Researcher: The target is the large ribosomal subunit protein uL22 from Verrucomicrobiota: MQTFAIMKNVPMSPQKMREVVRQIQGLPALQAQAVLKVVSRKSARFVAKTLDSAIANAEHNNKVKPETLLVKEAVAGAAASLRRFTPKARGSAGPIIKRRCHIKITVSDEMN

The starting nanobody, numbered sequentially along its chain, is: EVQLVESGGGLVQAGGSLRLSCVASGIILEGRILAWYRQPPGNERDWVATIYEEKVAYADSVKGRFTVSRDNAKNTLYLQMNSLEPEDTATYYCWDNQLRIWGQGTLVTVSS

Modelled complex:
Amino acid sequence: MQTFAIMKNVPMSPQKMREVVRQIQGLPALQAQAVLKVVSRKSARFVAKTLDSAIANAEHNNKVKPETLLVKEAVAGAAASLRRFTPKARGSAGPIIKRRCHIKITVSDEMN
Amino acid sequence: EVQLVESGGGLVQAGGSLRLSCVASGIILEGRILAWYRQPPGNERDWVATIYEEKVAYADSVKGRFTVSRDNAKNTLYLQMNSLEPEDTATYYCWDNQLRIWGQGTLVTVSS
Repeated sequence: MQTFAIMKNVPMSPQKMREVVRQIQGLPALQAQAVLKVVSRKSARFVAKTLDSAIANAEHNNKVKPETLLVKEAVAGAAASLRRFTPKARGSAGPIIKRRCHIKITVSDEMN
Repeated sequence: EVQLVESGGGLVQAGGSLRLSCVASGIILEGRILAWYRQPPGNERDWVATIYEEKVAYADSVKGRFTVSRDNAKNTLYLQMNSLEPEDTATYYCWDNQLRIWGQGTLVTVSS
């Protein structure tokens, strides 16, 4: 049985987020929570919220105990970027790009 | 070849203290997510504590009694165990989160 949670449009680059999510890939869900507690980065807070949601979904929808869950998939993908333009004067100004990502965490009571 | 070698286990009376060491070869421990786990006789491994940089997360059952530290000059992770109780009897393992490897373990026996 698999259950997931998604957090969309997180204001972090996909590259920075991937560094965090790979630390929890394949771990027992409770161990993954412990890893995320010690990582001081903001990206870990977003990942922790997403993991907590996936665990809660498994408990509510499938009556699965959190102790039996594994992080089957933890991925971050690119989302639409925010672009901002400065007023143009003599010379040029380039866009400011604020990268965003989506986080998906899947938990399962079995590993394939 | 990467190895983690735990030591410092032994027999201790309830209320006593023990310090475990985990010496690494083939990797530098600084900057890594590291953990202690324990396996009581006849049971599955339980999470004890996780450390990254200067931040440590502890299981509730050991909080206030156990302290994790790292000596980067000796490439060694420590677990200071105080106020030991018979339920702390287990084989204690050092864990590196990046390589997903365990040491061989060191047995701690707490007598009543």

How does it sit?

Modeller: Every structure and outcome here is computed, not measured. The nanobody lies across a helical patch and its adjoining loops. In CDR3, N97 hydrogen-bonds to target Q23, while R100 bonds to the backbone of R22, Q23 and Q25 and rests against L27. Framework Y37 bonds to target Q31, and W47 meets A34. I33 in CDR1 contacts target Q23 and V35. In CDR2, Y52 covers target V38 and V39, K55 meets V38, and A57 meets K37.

Researcher: What does Y52I do in the binder?

Modeller: It is predicted to be strongly deleterious. Tyrosine lies against target V38 and V39, whereas the isoleucine mutant has no reliable pose. Hydrophobicity alone apparently does not suffice here.

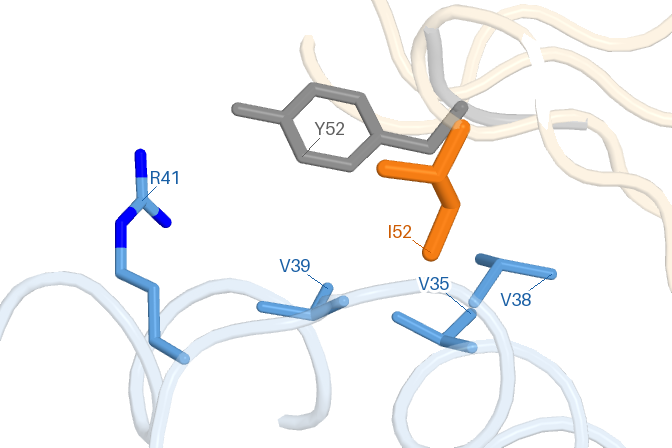
Y52I overlaid on the earlier pose near target V38 and V39, with the old side chain gray, the new one orange and target residues blue. Only one of the repeated predictions is pictured each time, with dashes for its possible hydrogen bonds; the description keeps to bonds found in a majority of the models.

Researcher: And Y52F with N97Q?

Modeller: Computed binding goes down sharply, and the placement becomes uncertain. Phenylalanine removes a hydroxyl beside target V38 and V39, while glutamine lengthens the amide that bonds to Q23. Either could be responsible.

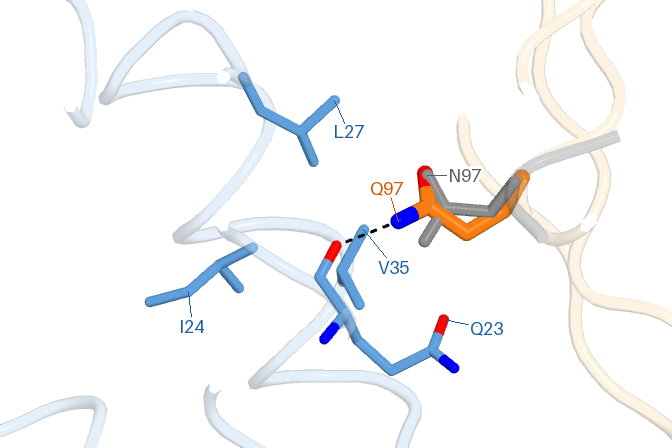
N97Q near target Q23, L27 and V35.

Researcher: What about A57M and R100N?

Modeller: The pair is expected to reduce affinity greatly, leaving no trustworthy pose. Methionine adds bulk beside target K37, and asparagine is probably too short to reproduce arginine's backbone bonds at R22, Q23 and Q25.

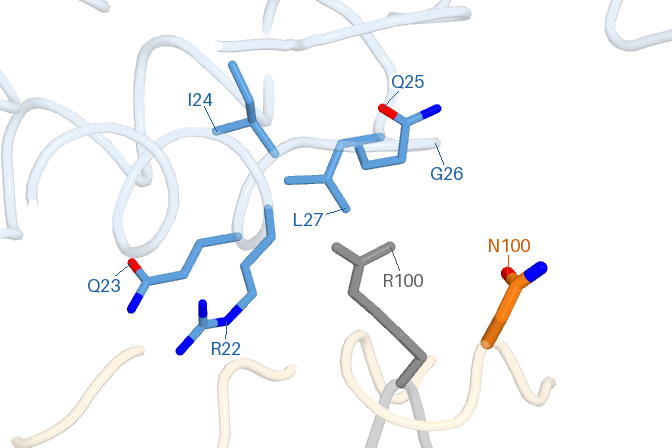
R100N near target R22, Q23, Q25 and L27.

Researcher: How do Y52K and Q98E fare?

Modeller: Computed binding goes up, making this mutant the current lead. Lysine keeps tyrosine's contacts with target V38 and V39, plausibly through its long hydrocarbon stem. Position 98 shifts from grazing target Q23 to grazing R22, whose charge may suit glutamate. Binder T50 also gains contact with V35. Neither replacement can be credited alone.

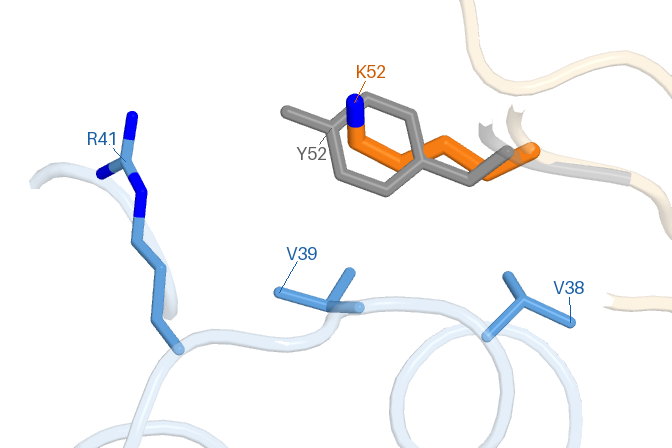
Y52K near target V38, V39 and R41.

Researcher: What happens with E53D and A57V?

Modeller: They are predicted to be beneficial, and both join the current lead. Alanine 57, now against target A34, becomes a valine spanning A34 and K37, although binder I33 loses Q23. Neither acid at 53 holds a steady contact. Fuller packing by valine is a plausible, unisolated cause.

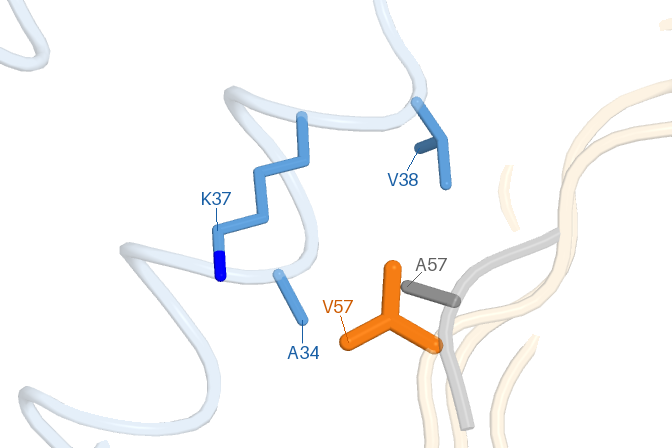
A57V near target A34, K37 and V38.

Researcher: And K52E with N97D?

Modeller: A large loss of affinity is expected, with no dependable pose. One replacement reverses the charge beside target V38. The other removes the amide's hydrogen-bond donor at Q23, something aspartate cannot supply.

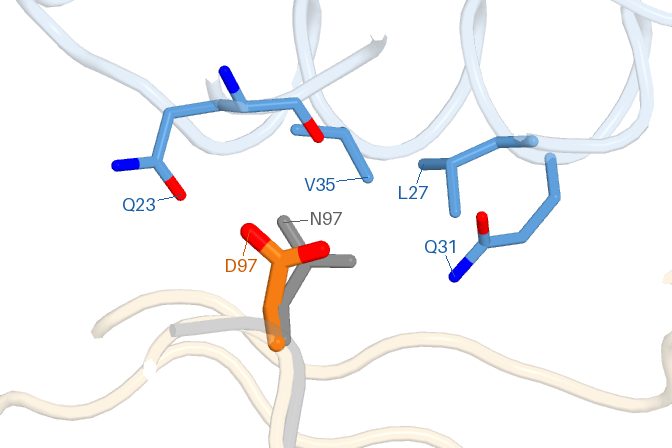
N97D overlaid on the earlier pose near target Q23, L27 and V35.

Researcher: What about K52Y and V56A?

Modeller: Computed binding goes down. Tyrosine covers target V38 and V39, where lysine in the current lead meets only V38, and A56 newly brushes V38. Binder I33 regains Q23 and V57 reaches V38, but T50 loses V35. Added contacts evidently need not improve the prediction.

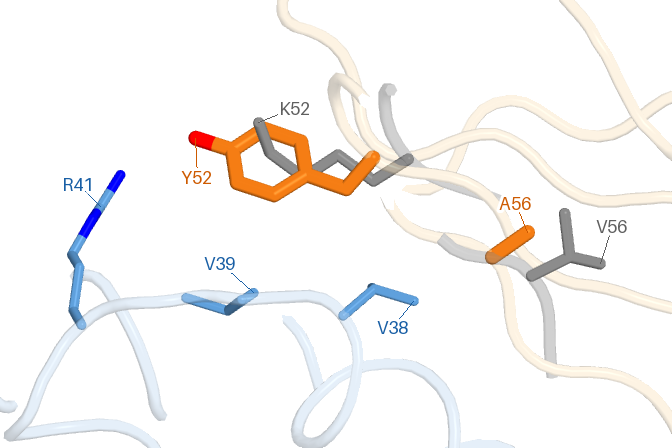
K52Y and V56A near target V38, V39 and R41.

Researcher: What does E30R do?

Modeller: It is predicted to be neutral, so the current lead stays. Neither side chain at this CDR1 position steadily touches the target, which probably explains why reversing the charge matters so little.

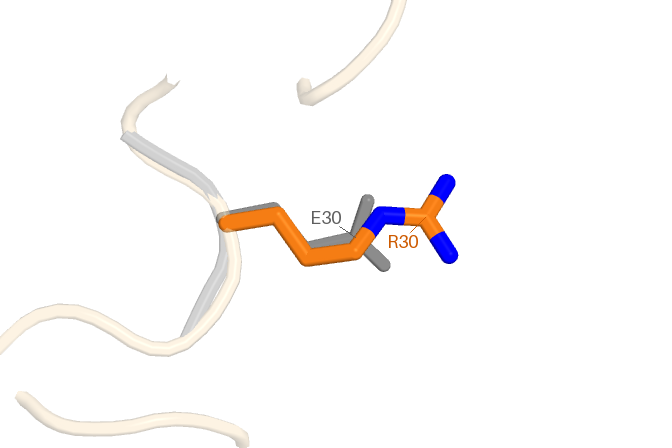
E30R, with no target residue close enough to draw.

Researcher: How about A35Y and K55D?

Modeller: Together they are predicted to be highly deleterious, and the pose is unresolved. A large ring replaces an alanine that skims target Q31, possibly crowding it. Aspartate also shortens and reverses the charge of the side chain lying against V38.

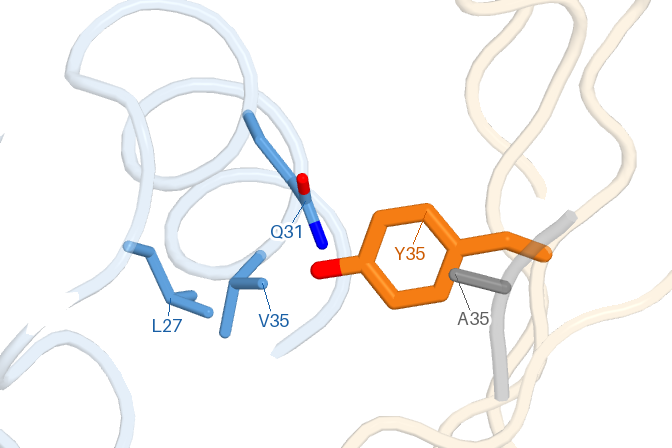
A35Y near target L27, Q31 and V35.

Researcher: And E98D with R100Q?

Modeller: This mutant is expected to reduce affinity. Either acid at 98 only grazes target Q23. Glutamine 100, however, merely brushes Q25, giving up arginine's backbone bonds to R22, Q23 and Q25. That loss seems the likelier cause.

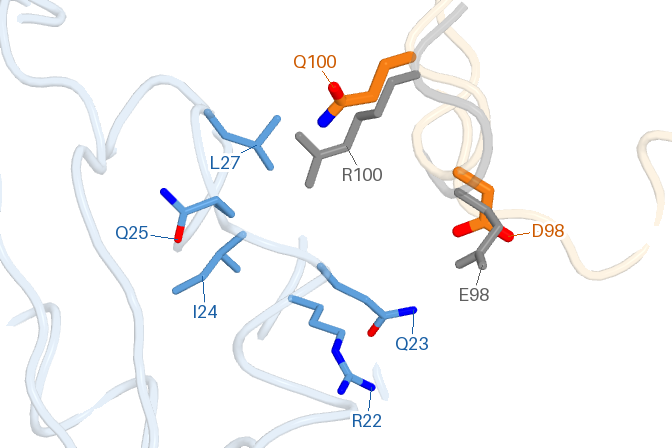
R100Q and E98D near target R22, Q23 and Q25.

Researcher: What comes of A35G?

Modeller: It is expected to enhance affinity, and is carried into the current lead. Alanine's faint touch on target Q31 disappears, and glycine makes no steady contact. Extra room or flexibility might help, but the contacts do not explain the gain.

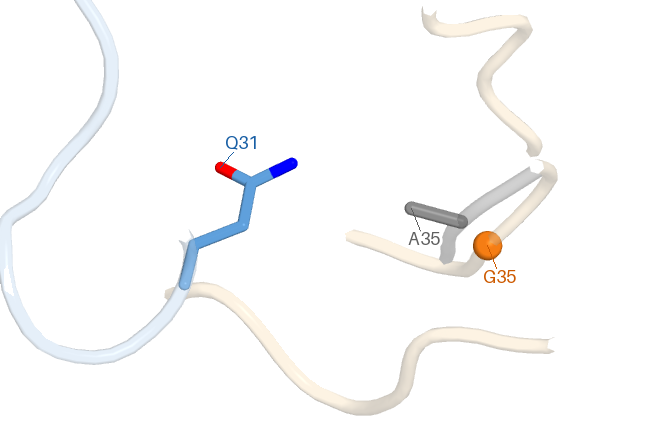
A35G near target Q31.

Researcher: What about I33Y and T50S?

Modeller: Computed binding goes down steeply. Position 33 keeps target Q23 but trades V35 for V38 and V39, while serine 50 meets V38 instead of A34 and V35. Binder W47 loses L30 and Q31, and V57 exchanges A34 for V38. Although K55 gains a bond to K37's backbone, the binder seems to slip toward the helix's end.

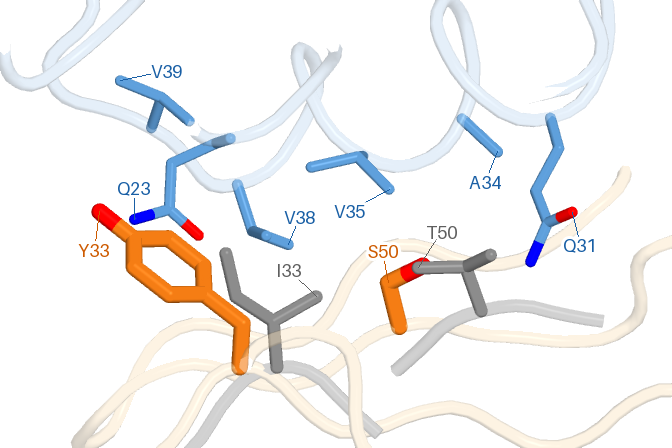
I33Y and T50S near target Q23, A34, V35 and V38.

Researcher: And I33V with N97E?

Modeller: The combination is predicted to be severely deleterious. The smaller valine meets target V38 instead of Q23 and V35. Glutamate only skims Q23, L27 and V35, without asparagine's hydrogen bonds. Both positions thus give up their hold on Q23.

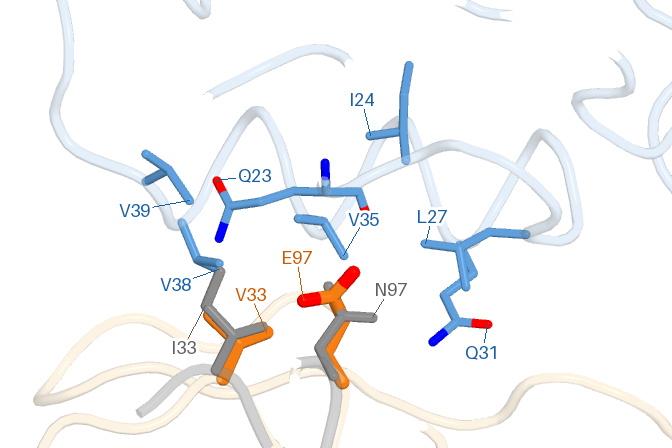
N97E and I33V near target Q23, L27, V35 and V38.

Researcher: How do T50I and R100Y fare?

Modeller: They are expected to reduce affinity substantially. Isoleucine keeps target A34 and V35 and adds V38, which binder V57 also reaches, while W47 loses L30. Tyrosine retains L27 but none of arginine's backbone bonds. The extra nonpolar contact apparently cannot compensate.

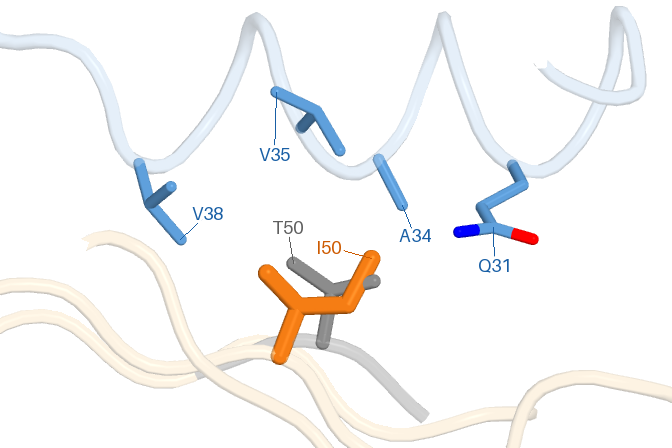
T50I near target A34, V35 and V38.

Researcher: What happens with K52F and K55R?

Modeller: Computed binding goes down a long way. Phenylalanine adds target V39 to V38. Arginine still contacts V38 and S40, but bonds to V38's backbone instead of lysine's partner, S40. Binder V57 gains V38, while W47 loses L30 and T50 loses A34. The bulkier pair may disturb the seating along the helix.

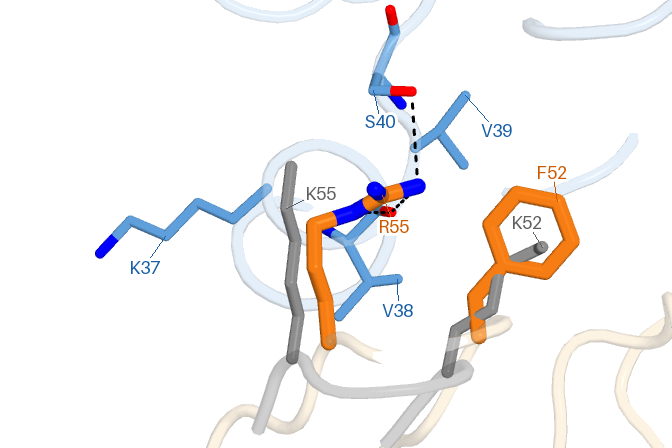
K55R and K52F near target V38, V39 and S40.

Researcher: And K52L with R100G?

Modeller: This is predicted to be very deleterious, with no credible pose. Leucine removes the charge and some reach beside target V38. Glycine deletes the side chain that bonds to R22, Q23 and Q25 and covers L27. Their effects cannot be separated.

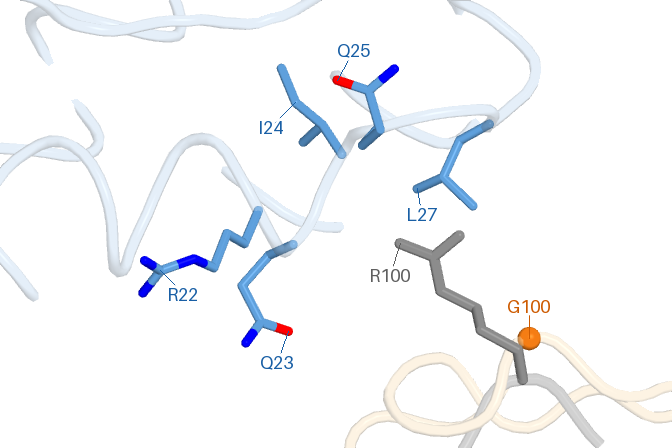
R100G near target R22, Q23, Q25 and L27.

Researcher: What does N97Y do?

Modeller: A large drop in affinity is expected. Tyrosine lies against target L27 and V35 but forfeits the hydrogen bonds to Q23. Binder R100 also loses its backbone bonds to R22 and Q23, suggesting that the compact asparagine supports its neighbour's grip too.

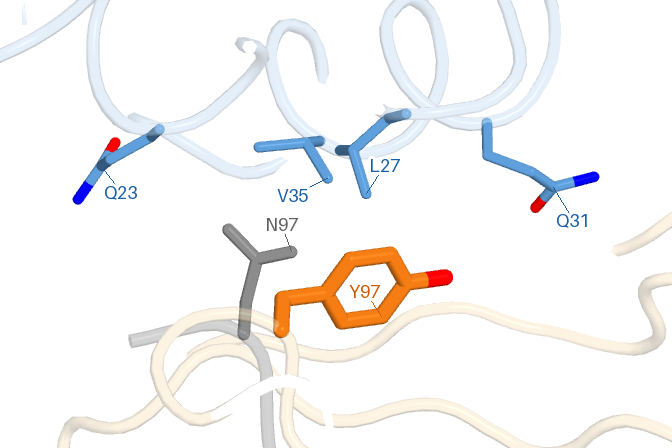
N97Y near target Q23, L27 and V35.

Researcher: Which design comes out best overall?

Modeller: The one carrying A35G, Y52K, E53D, A57V and Q98E. Its modelled interface is confident, and its computed binding is far above the start's. Its sequence is: EVQLVESGGGLVQAGGSLRLSCVASGIILEGRILGWYRQPPGNERDWVATIKDEKVVYADSVKGRFTVSRDNAKNTLYLQMNSLEPEDTATYYCWDNELRIWGQGTLVTVSS

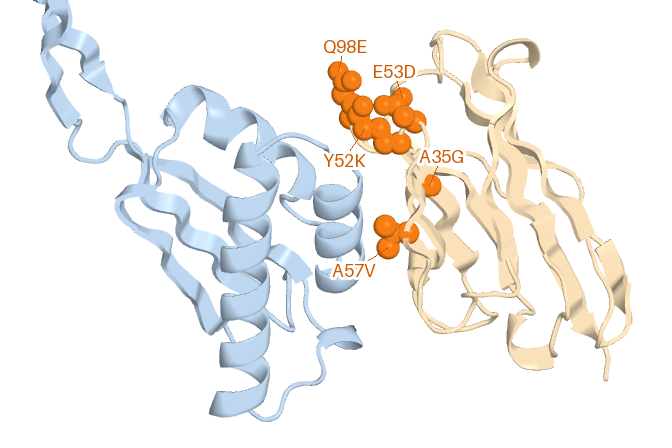
The final complex, target pale blue and binder pale orange, with side chains that differ from the start as orange spheres.

Researcher: What does this target want from a binder?

Modeller: The predictions favor hydrogen-bond donors facing target R22, Q23 and Q25: a compact amide at binder 97 and a long arginine at 100. Every mutant altering either fares worse, though only N97Y isolates the effect.

Along the helix, they favor moderate-sized I33, T50 and V57, together covering target A34, V35 and K37, with glycine at binder 35. Framework Y37 and W47 hold the region around target Q31, but are never varied. At the helix's end, lysines at binder 52 and 55 offer flexible stems to target V38, and K55 bonds to S40.

The predictions disfavor isoleucine at 52 and, with less certainty from paired replacements, acids at 52, 55 or 97 and rings at 33 or 35. Above all, they argue against adding nonpolar contact at the expense of the hydrogen bonds around target Q23.